Mutating a minibinder against an AraC/XylS-type helix-turn-helix domain

A phenylalanine at the end of a helix, followed directly by a pair of loop tyrosines, gave this binding site a distinctly aromatic edge. It belonged to an HTH araC/xylS-type domain-containing protein from Robinsoniella sp. RHS, of which the sequence below may be only one domain.

Target sequence: MDYISRNYNQVTLNDLAEQFYYTPAYISSFLRQQTGMNFRSMVCKLKMEKAREMLANTNWSIEQIAETMNYSNRKHFEKSFQELFYLTPYQYRKNPN

The binder had 63 residues and met the target with two helices.

Starting sequence: SPSGYDYFGYFLNSLPAIKKAADKAAEKSGDEEEKEKILEKARKESKKEFKKFVKQVAKELKQ

Predicted complex (target, then binder):
């Protein structure tokens, strides 16, 4: 279970530096130059955008979507979603426009 | 067309393959200088894949 989580949710700058011989400084500098974001925020944004797509295109429960995005509980997922999109997953699903 | 989320998956999936190929090639080499060149090539390949991911994310942020 945590194996799949570690591939998408638990990857850190140090993991990347170690795995393919970058320095953390290079990764961080390049990322900020290209996106203005740190690595953790960027991954969170990508996951929330995918979650929004799943809300619009599937009948999966909010809890199932949160689990797919490897969130430990629904409240944490909903907080992250609301911070990015200014509405809850439930609100988005009811009125996606 | 693939999203930044998809490119992140591609990037993560490419890392074990790049490392395995580099380790195998370096194992066949009896020369420390050639081993280092093989490892440096793997680092450049990994960096290229990471840059693809980051560039796709940057493109999506402008939309």

All structures and binding outcomes described here came from computational prediction, and none was measured. Each step mutated the best design so far, called the baseline, and was judged against it.

Step 1 combined K19D in the binder's first helix with K47R in its second, and predicted affinity improved over the baseline. Lys19 had only grazed target Tyr21, whereas Asp19 hydrogen-bonded to target Gln19. Lys47 had lain against target Tyr22 and Tyr26, with a backbone hydrogen bond to Tyr22. Arg47 rested on target Phe20 and Tyr22 and bonded to the Phe20 backbone. Arginine's flat, hydrogen-donating tip plausibly suited this aromatic edge, although the two mutations were not separated. Both were carried forward.

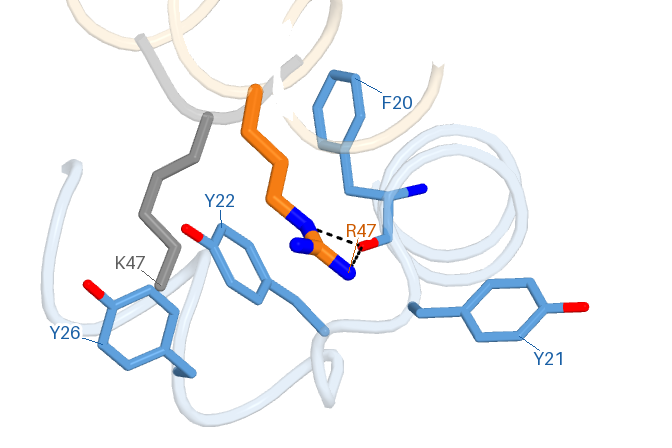
K47R is shown with the old side chain in gray, the new one in orange, and target Phe20, Tyr21, Tyr22 and Tyr26 in blue. These views use one predicted model apiece and draw its polar contacts as dashes; the discussion ignores those that don't recur across predictions.

Step 2 made D19K and D23E in the first helix, after which modelled binding deteriorated. Lys19 gave up the hydrogen bond to target Gln19, while position 23 had no lasting contact with either side chain. Binder Phe11 and Phe50 also parted from target Leu16. These losses may have mattered, but neither mutation could be blamed alone. The baseline stood.

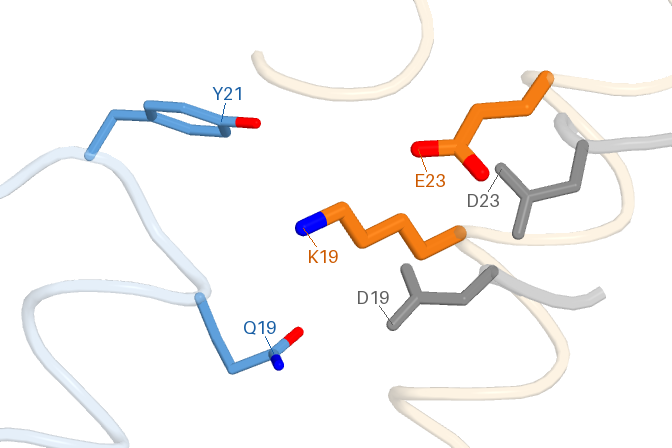
D19K and D23E are shown with target Gln19 and Tyr21.

Step 3 placed L12Q in the first helix and A58R and K62L in the second. Computationally, this binder bound far less favorably than the baseline. Leu12 had sat against target Tyr8 and Val11, Ala58 had touched target Gln34, and Lys62 had had no regular partner. The mutant could not be placed reliably on the target, so its contacts offered no explanation. All three mutations were dropped.

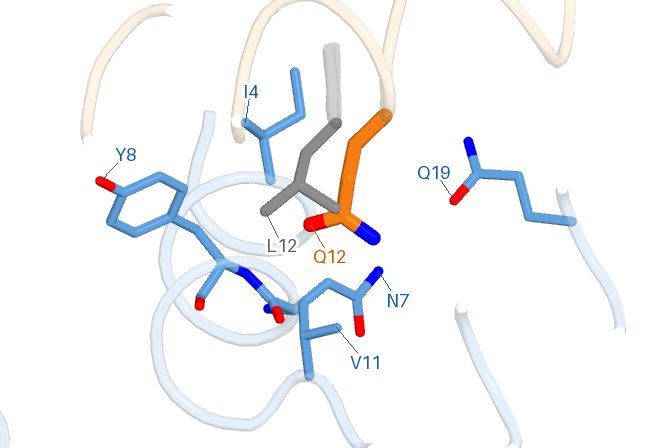
L12Q is shown with target Ile4, Asn7, Tyr8, Val11 and Gln19.

In step 4, the binder bearing L12Q, P16A and E60F was predicted to hold the target better than the baseline. In the first helix, Gln12 lost leucine's contact with target Tyr8 but stayed against target Val11 and added a hydrogen bond to its backbone, which a leucine side chain cannot make. Ala16 brushed target Ser5, where proline had made no stable contact, and position 60 in the second helix remained unengaged. The new bond was a plausible contributor, though the credit belonged to the set, and all three mutations were kept. L12Q had thus appeared in both a loss and a gain, showing how little a combined result says about one member.

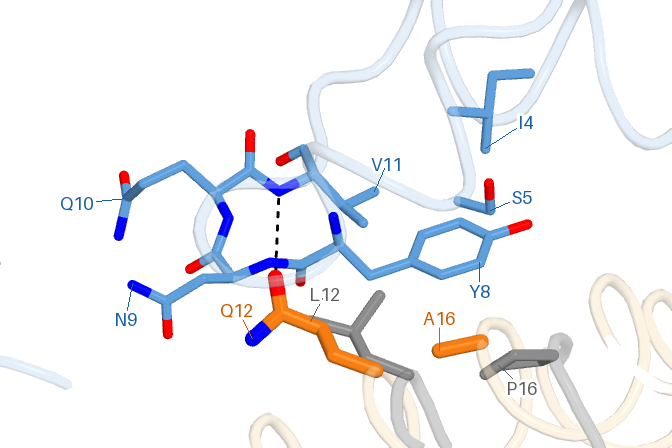
L12Q and P16A are shown with target residues including Ser5, Tyr8 and Val11.

With Q12F introduced in step 5, computed affinity fell sharply. Phe12 lay against target Ile4 and Val11, but the backbone hydrogen bond disappeared and the binder shifted on the target. Binder Tyr5 left target Met69, and binder Phe50 left target Leu31. A slender polar amide apparently fitted here better than a bulky ring, and Gln12 stayed.

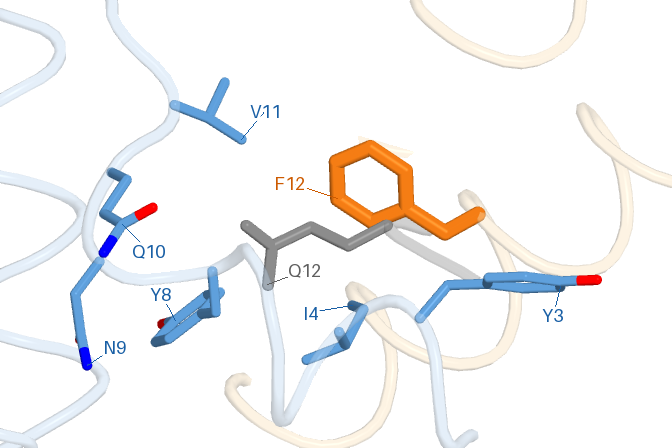
Q12F is shown with target residues including Ile4, Tyr8 and Val11.

Step 6, D6S near the start of the first helix, brought a steep decline in predicted affinity. Asp6 had formed a salt bridge with target Lys50, and the short, neutral serine found no partner. Binder Gln12 also lost its bond to target Val11, and binder Phe8 came away from target Phe39. The charge pair probably helped to position the whole helix. Asp6 was retained.

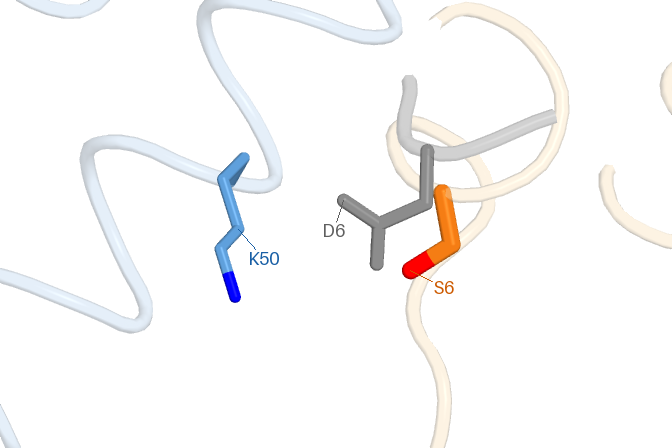
D6S is shown with target Lys50.

Step 7 made D19K alone, and modelled binding improved. In this baseline, Asp19 no longer bonded to target Gln19 and instead lay near the like charge of target Asp2. Lys19 only skimmed target Gln19, but binder Leu15 gained packing and a backbone hydrogen bond with that residue. Relief of repulsion was a likely cause. The contrast with step 2, where aspartate had a bond to lose and D23E came along, suggested that the preference depended on context. Lys19 was carried forward, restoring the starting residue.

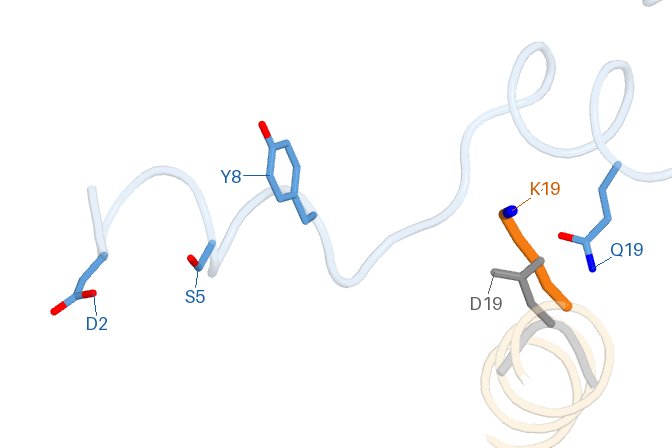
D19K is shown with target Asp2, Ser5, Tyr8 and Gln19.

In step 8, the binder carrying K51R and K62L in its second helix was computed to bind comparably to the baseline. Arg51, like the lysine before it, scarcely reached target Phe30. Leu62 settled against target Thr35, where lysine had only glanced off target Gln34 and Thr35. This extra packing brought no evident benefit, and neither mutation was kept.

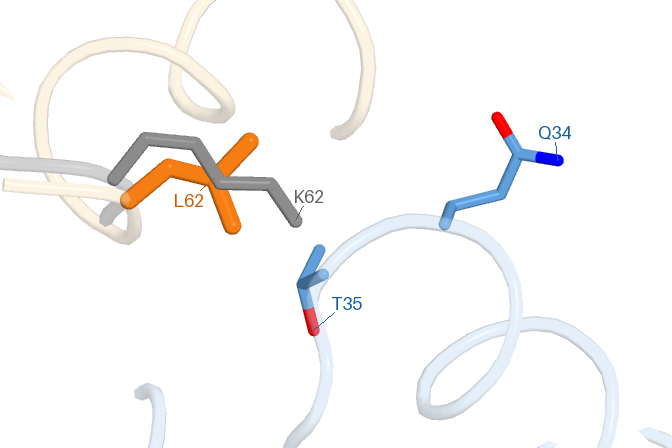
K62L is shown with target Gln34 and Thr35.

In step 9, the binder bearing V54P was expected to grip the target far less well than the baseline. Val54, within the second helix, had rested on target Phe30 and Gln34. Pro54 touched target Leu31 and Gln34, while neighboring binder Phe53 lost target Leu46. Proline lacks the backbone amide hydrogen that a helix needs, so it probably distorted this stretch of the binding face. Valine stayed.

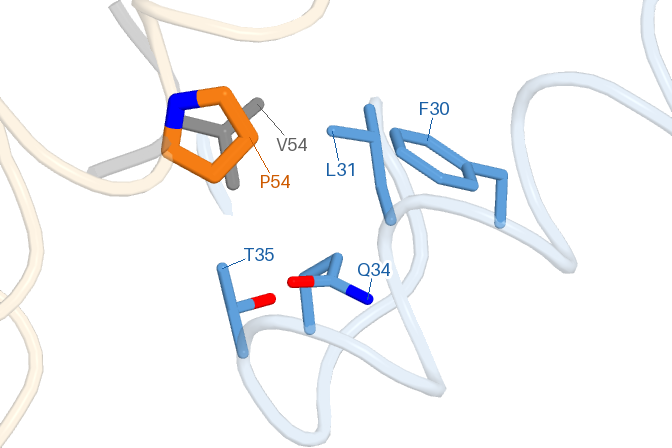
V54P is shown with target Phe30, Leu31, Gln34 and Thr35.

With Y5M, F11R and L61V introduced in step 10, predicted affinity dropped steeply. In the first helix, Met5 kept tyrosine's contacts with target Leu46, Lys47 and Lys50 but exchanged target Met69 for Tyr8. Arg11 found nothing to replace phenylalanine's contact with target Leu16. In the second helix, Val61 lost leucine's packing against target Met42 and Lys45 while picking up Met37, and the binder as a whole shifted. Smaller or charged side chains seemed ill suited to these largely nonpolar contacts, though no single cause was isolated. The set was discarded.

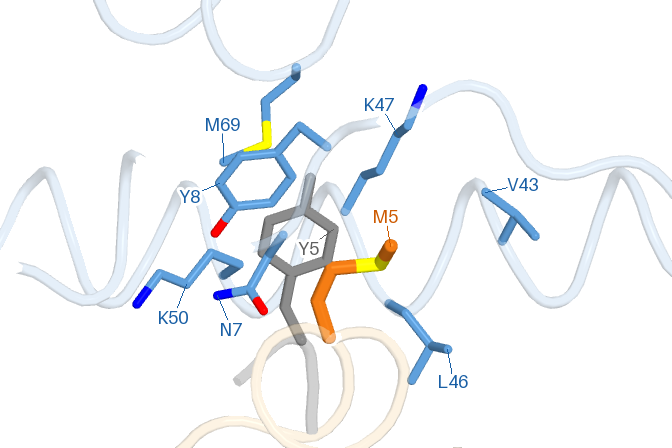
Y5M is shown with target residues including Tyr8, Leu46, Lys47, Lys50 and Met69.

Step 11, D6E, produced no real departure from the baseline in computed affinity. Glutamate preserved the salt bridge to target Lys50 despite its extra methylene. Taken with the serine result, this suggested that negative charge mattered more than exact length. The baseline kept Asp6.

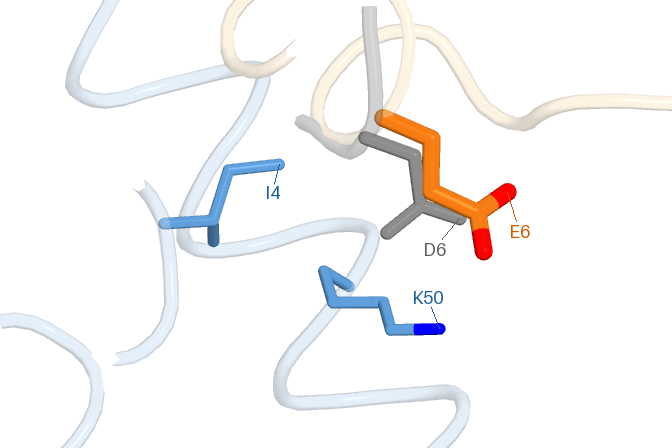
D6E is shown with target Ile4 and Lys50.

Step 12 made R43E in the second helix, and modelled binding deteriorated greatly. Arg43 had both leaned on target Tyr21 and hydrogen-bonded to it, whereas Glu43 kept only the packing. The bonds from binder Gln12 to target Val11 and from binder Leu15 to target Gln19 vanished too. Arginine's long reach and donor groups may therefore have steadied both helices on the target, and it was retained.

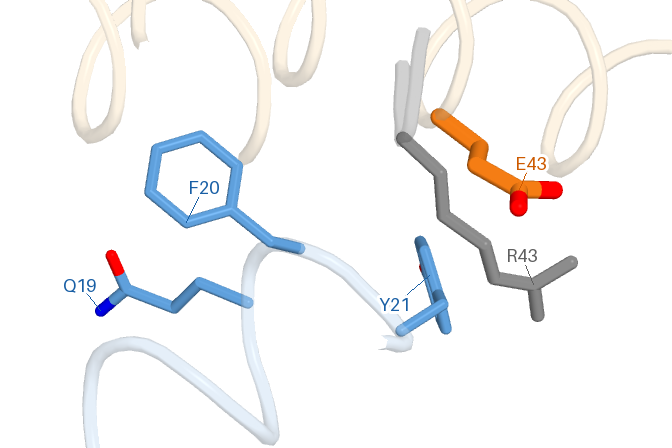
R43E is shown with target Gln19, Phe20 and Tyr21.

In step 13, the binder carrying K62L alone was computed to bind about as well as the baseline. Near the end of the chain, lysine had just brushed target Gln34 and Thr35, and leucine now made no lasting contact. The packing seen in step 8 thus appeared incidental. Lys62 remained.

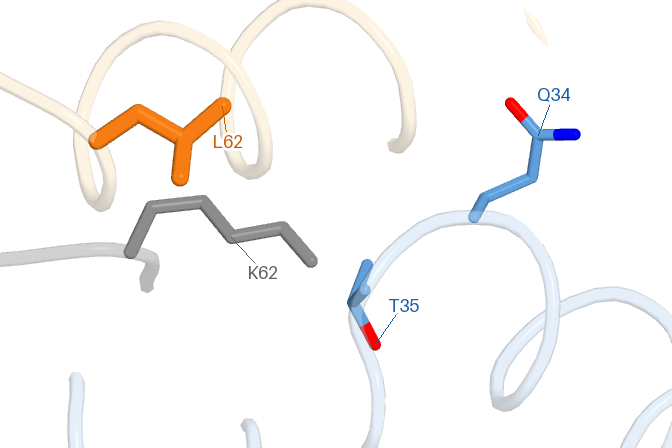
K62L is shown beside target Gln34 and Thr35.

In step 14, the binder bearing P2L was predicted to hold the target much as the baseline did. Position 2 lay in the loop before the first helix and engaged the target with neither side chain, which probably explained the indifference. The mutation was not kept.

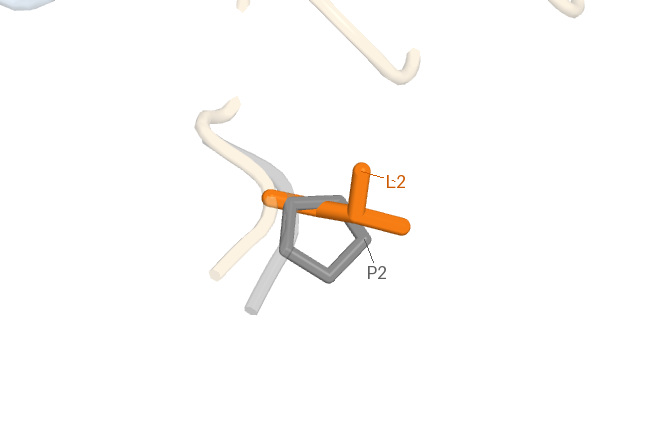
P2L is shown, with no target residue near enough to be drawn.

With Q56K introduced in step 15, expected affinity held steady. Neither glutamine nor lysine at this second-helix position had a stable target partner, so the added charge presumably had little to act on. Binder Leu61 gained a contact with target Met37 to no apparent effect, and the baseline stood.

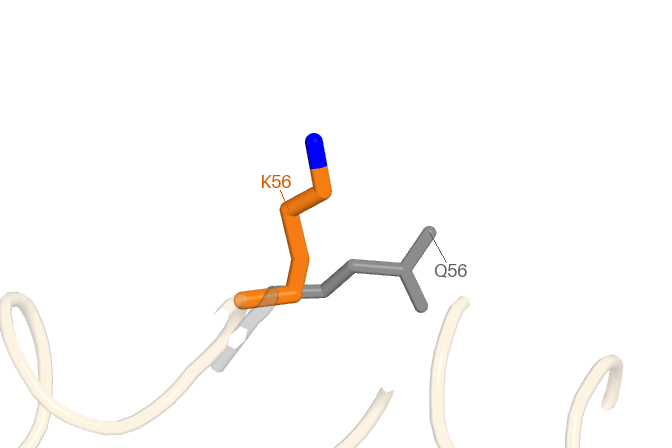
Q56K is shown, with no target residue within drawing range.

Step 16 paired Q12L with R47K and gave a large decline in predicted affinity. Leu12 nestled against target Ile4, Tyr8 and Val11 but could not bond to the Val11 backbone. Lys47 lay on target Tyr26, abandoning arginine's packing on target Phe20 and Tyr22 and its bond to the Phe20 backbone. The result supported the value of these backbone bonds without showing which mattered more. Both reversions were rejected.

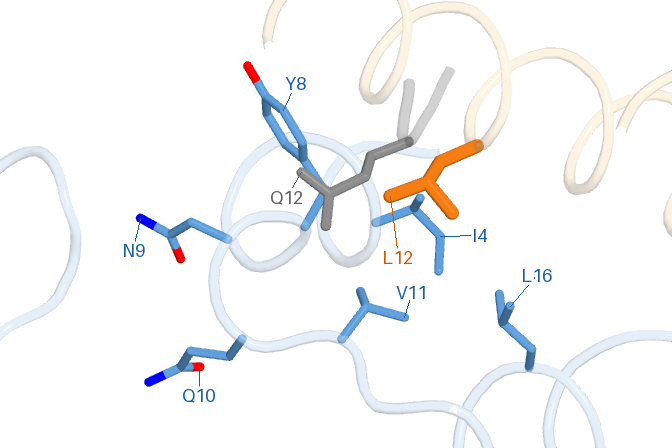
Q12L is shown with target residues including Ile4, Tyr8 and Val11.

The best design overall was the one from step 7, which differed from the start by L12Q, P16A, K47R and E60F. It was predicted to bind far better than the starting design, and its interface was modelled with confidence.

Final sequence: SPSGYDYFGYFQNSLAAIKKAADKAAEKSGDEEEKEKILEKARKESRKEFKKFVKQVAKFLKQ

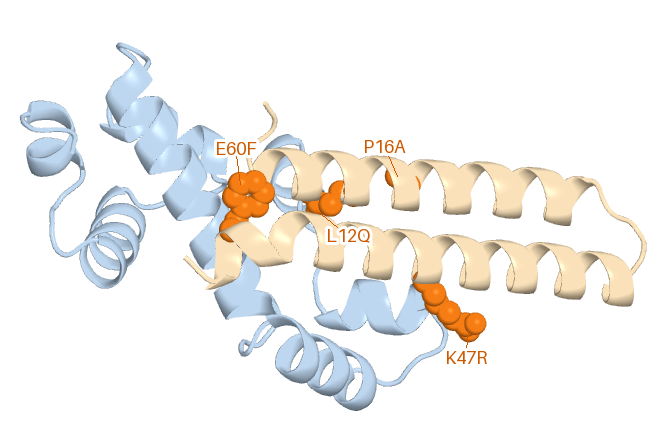
The final complex is shown with the target in pale blue, the binder in pale orange, and the side chains that differ from the start as orange spheres.

Overall, the predictions favored a hydrophobic face held in place by specific polar contacts. On the first helix, aromatic Tyr5, Phe8 and Phe11 covered target residues including Leu46, Phe39 and Leu16, while Leu15 met target Gln19 and Phe20. On the second, Phe50, Phe53, Val54, Val57 and Leu61 spanned the surface from target Phe20 to Leu46, although most of these positions were never varied alone. The preferred polar side chains were an acid at binder position 6 for target Lys50, glutamine at 12 for the target Val11 backbone, and arginines at 43 and 47 for the target's aromatic edge, with the evidence for 47 coming only from paired mutations.

The predictions disfavored serine at binder position 6, phenylalanine at 12, glutamate at 43, proline at 54, and aspartate at 19 when it lay near target Asp2, as well as the joint replacement of Tyr5, Phe11 and Leu61. The mutations tried at positions 2, 51, 56 and 62, at or beyond the rim of the interface, left predicted binding essentially unchanged.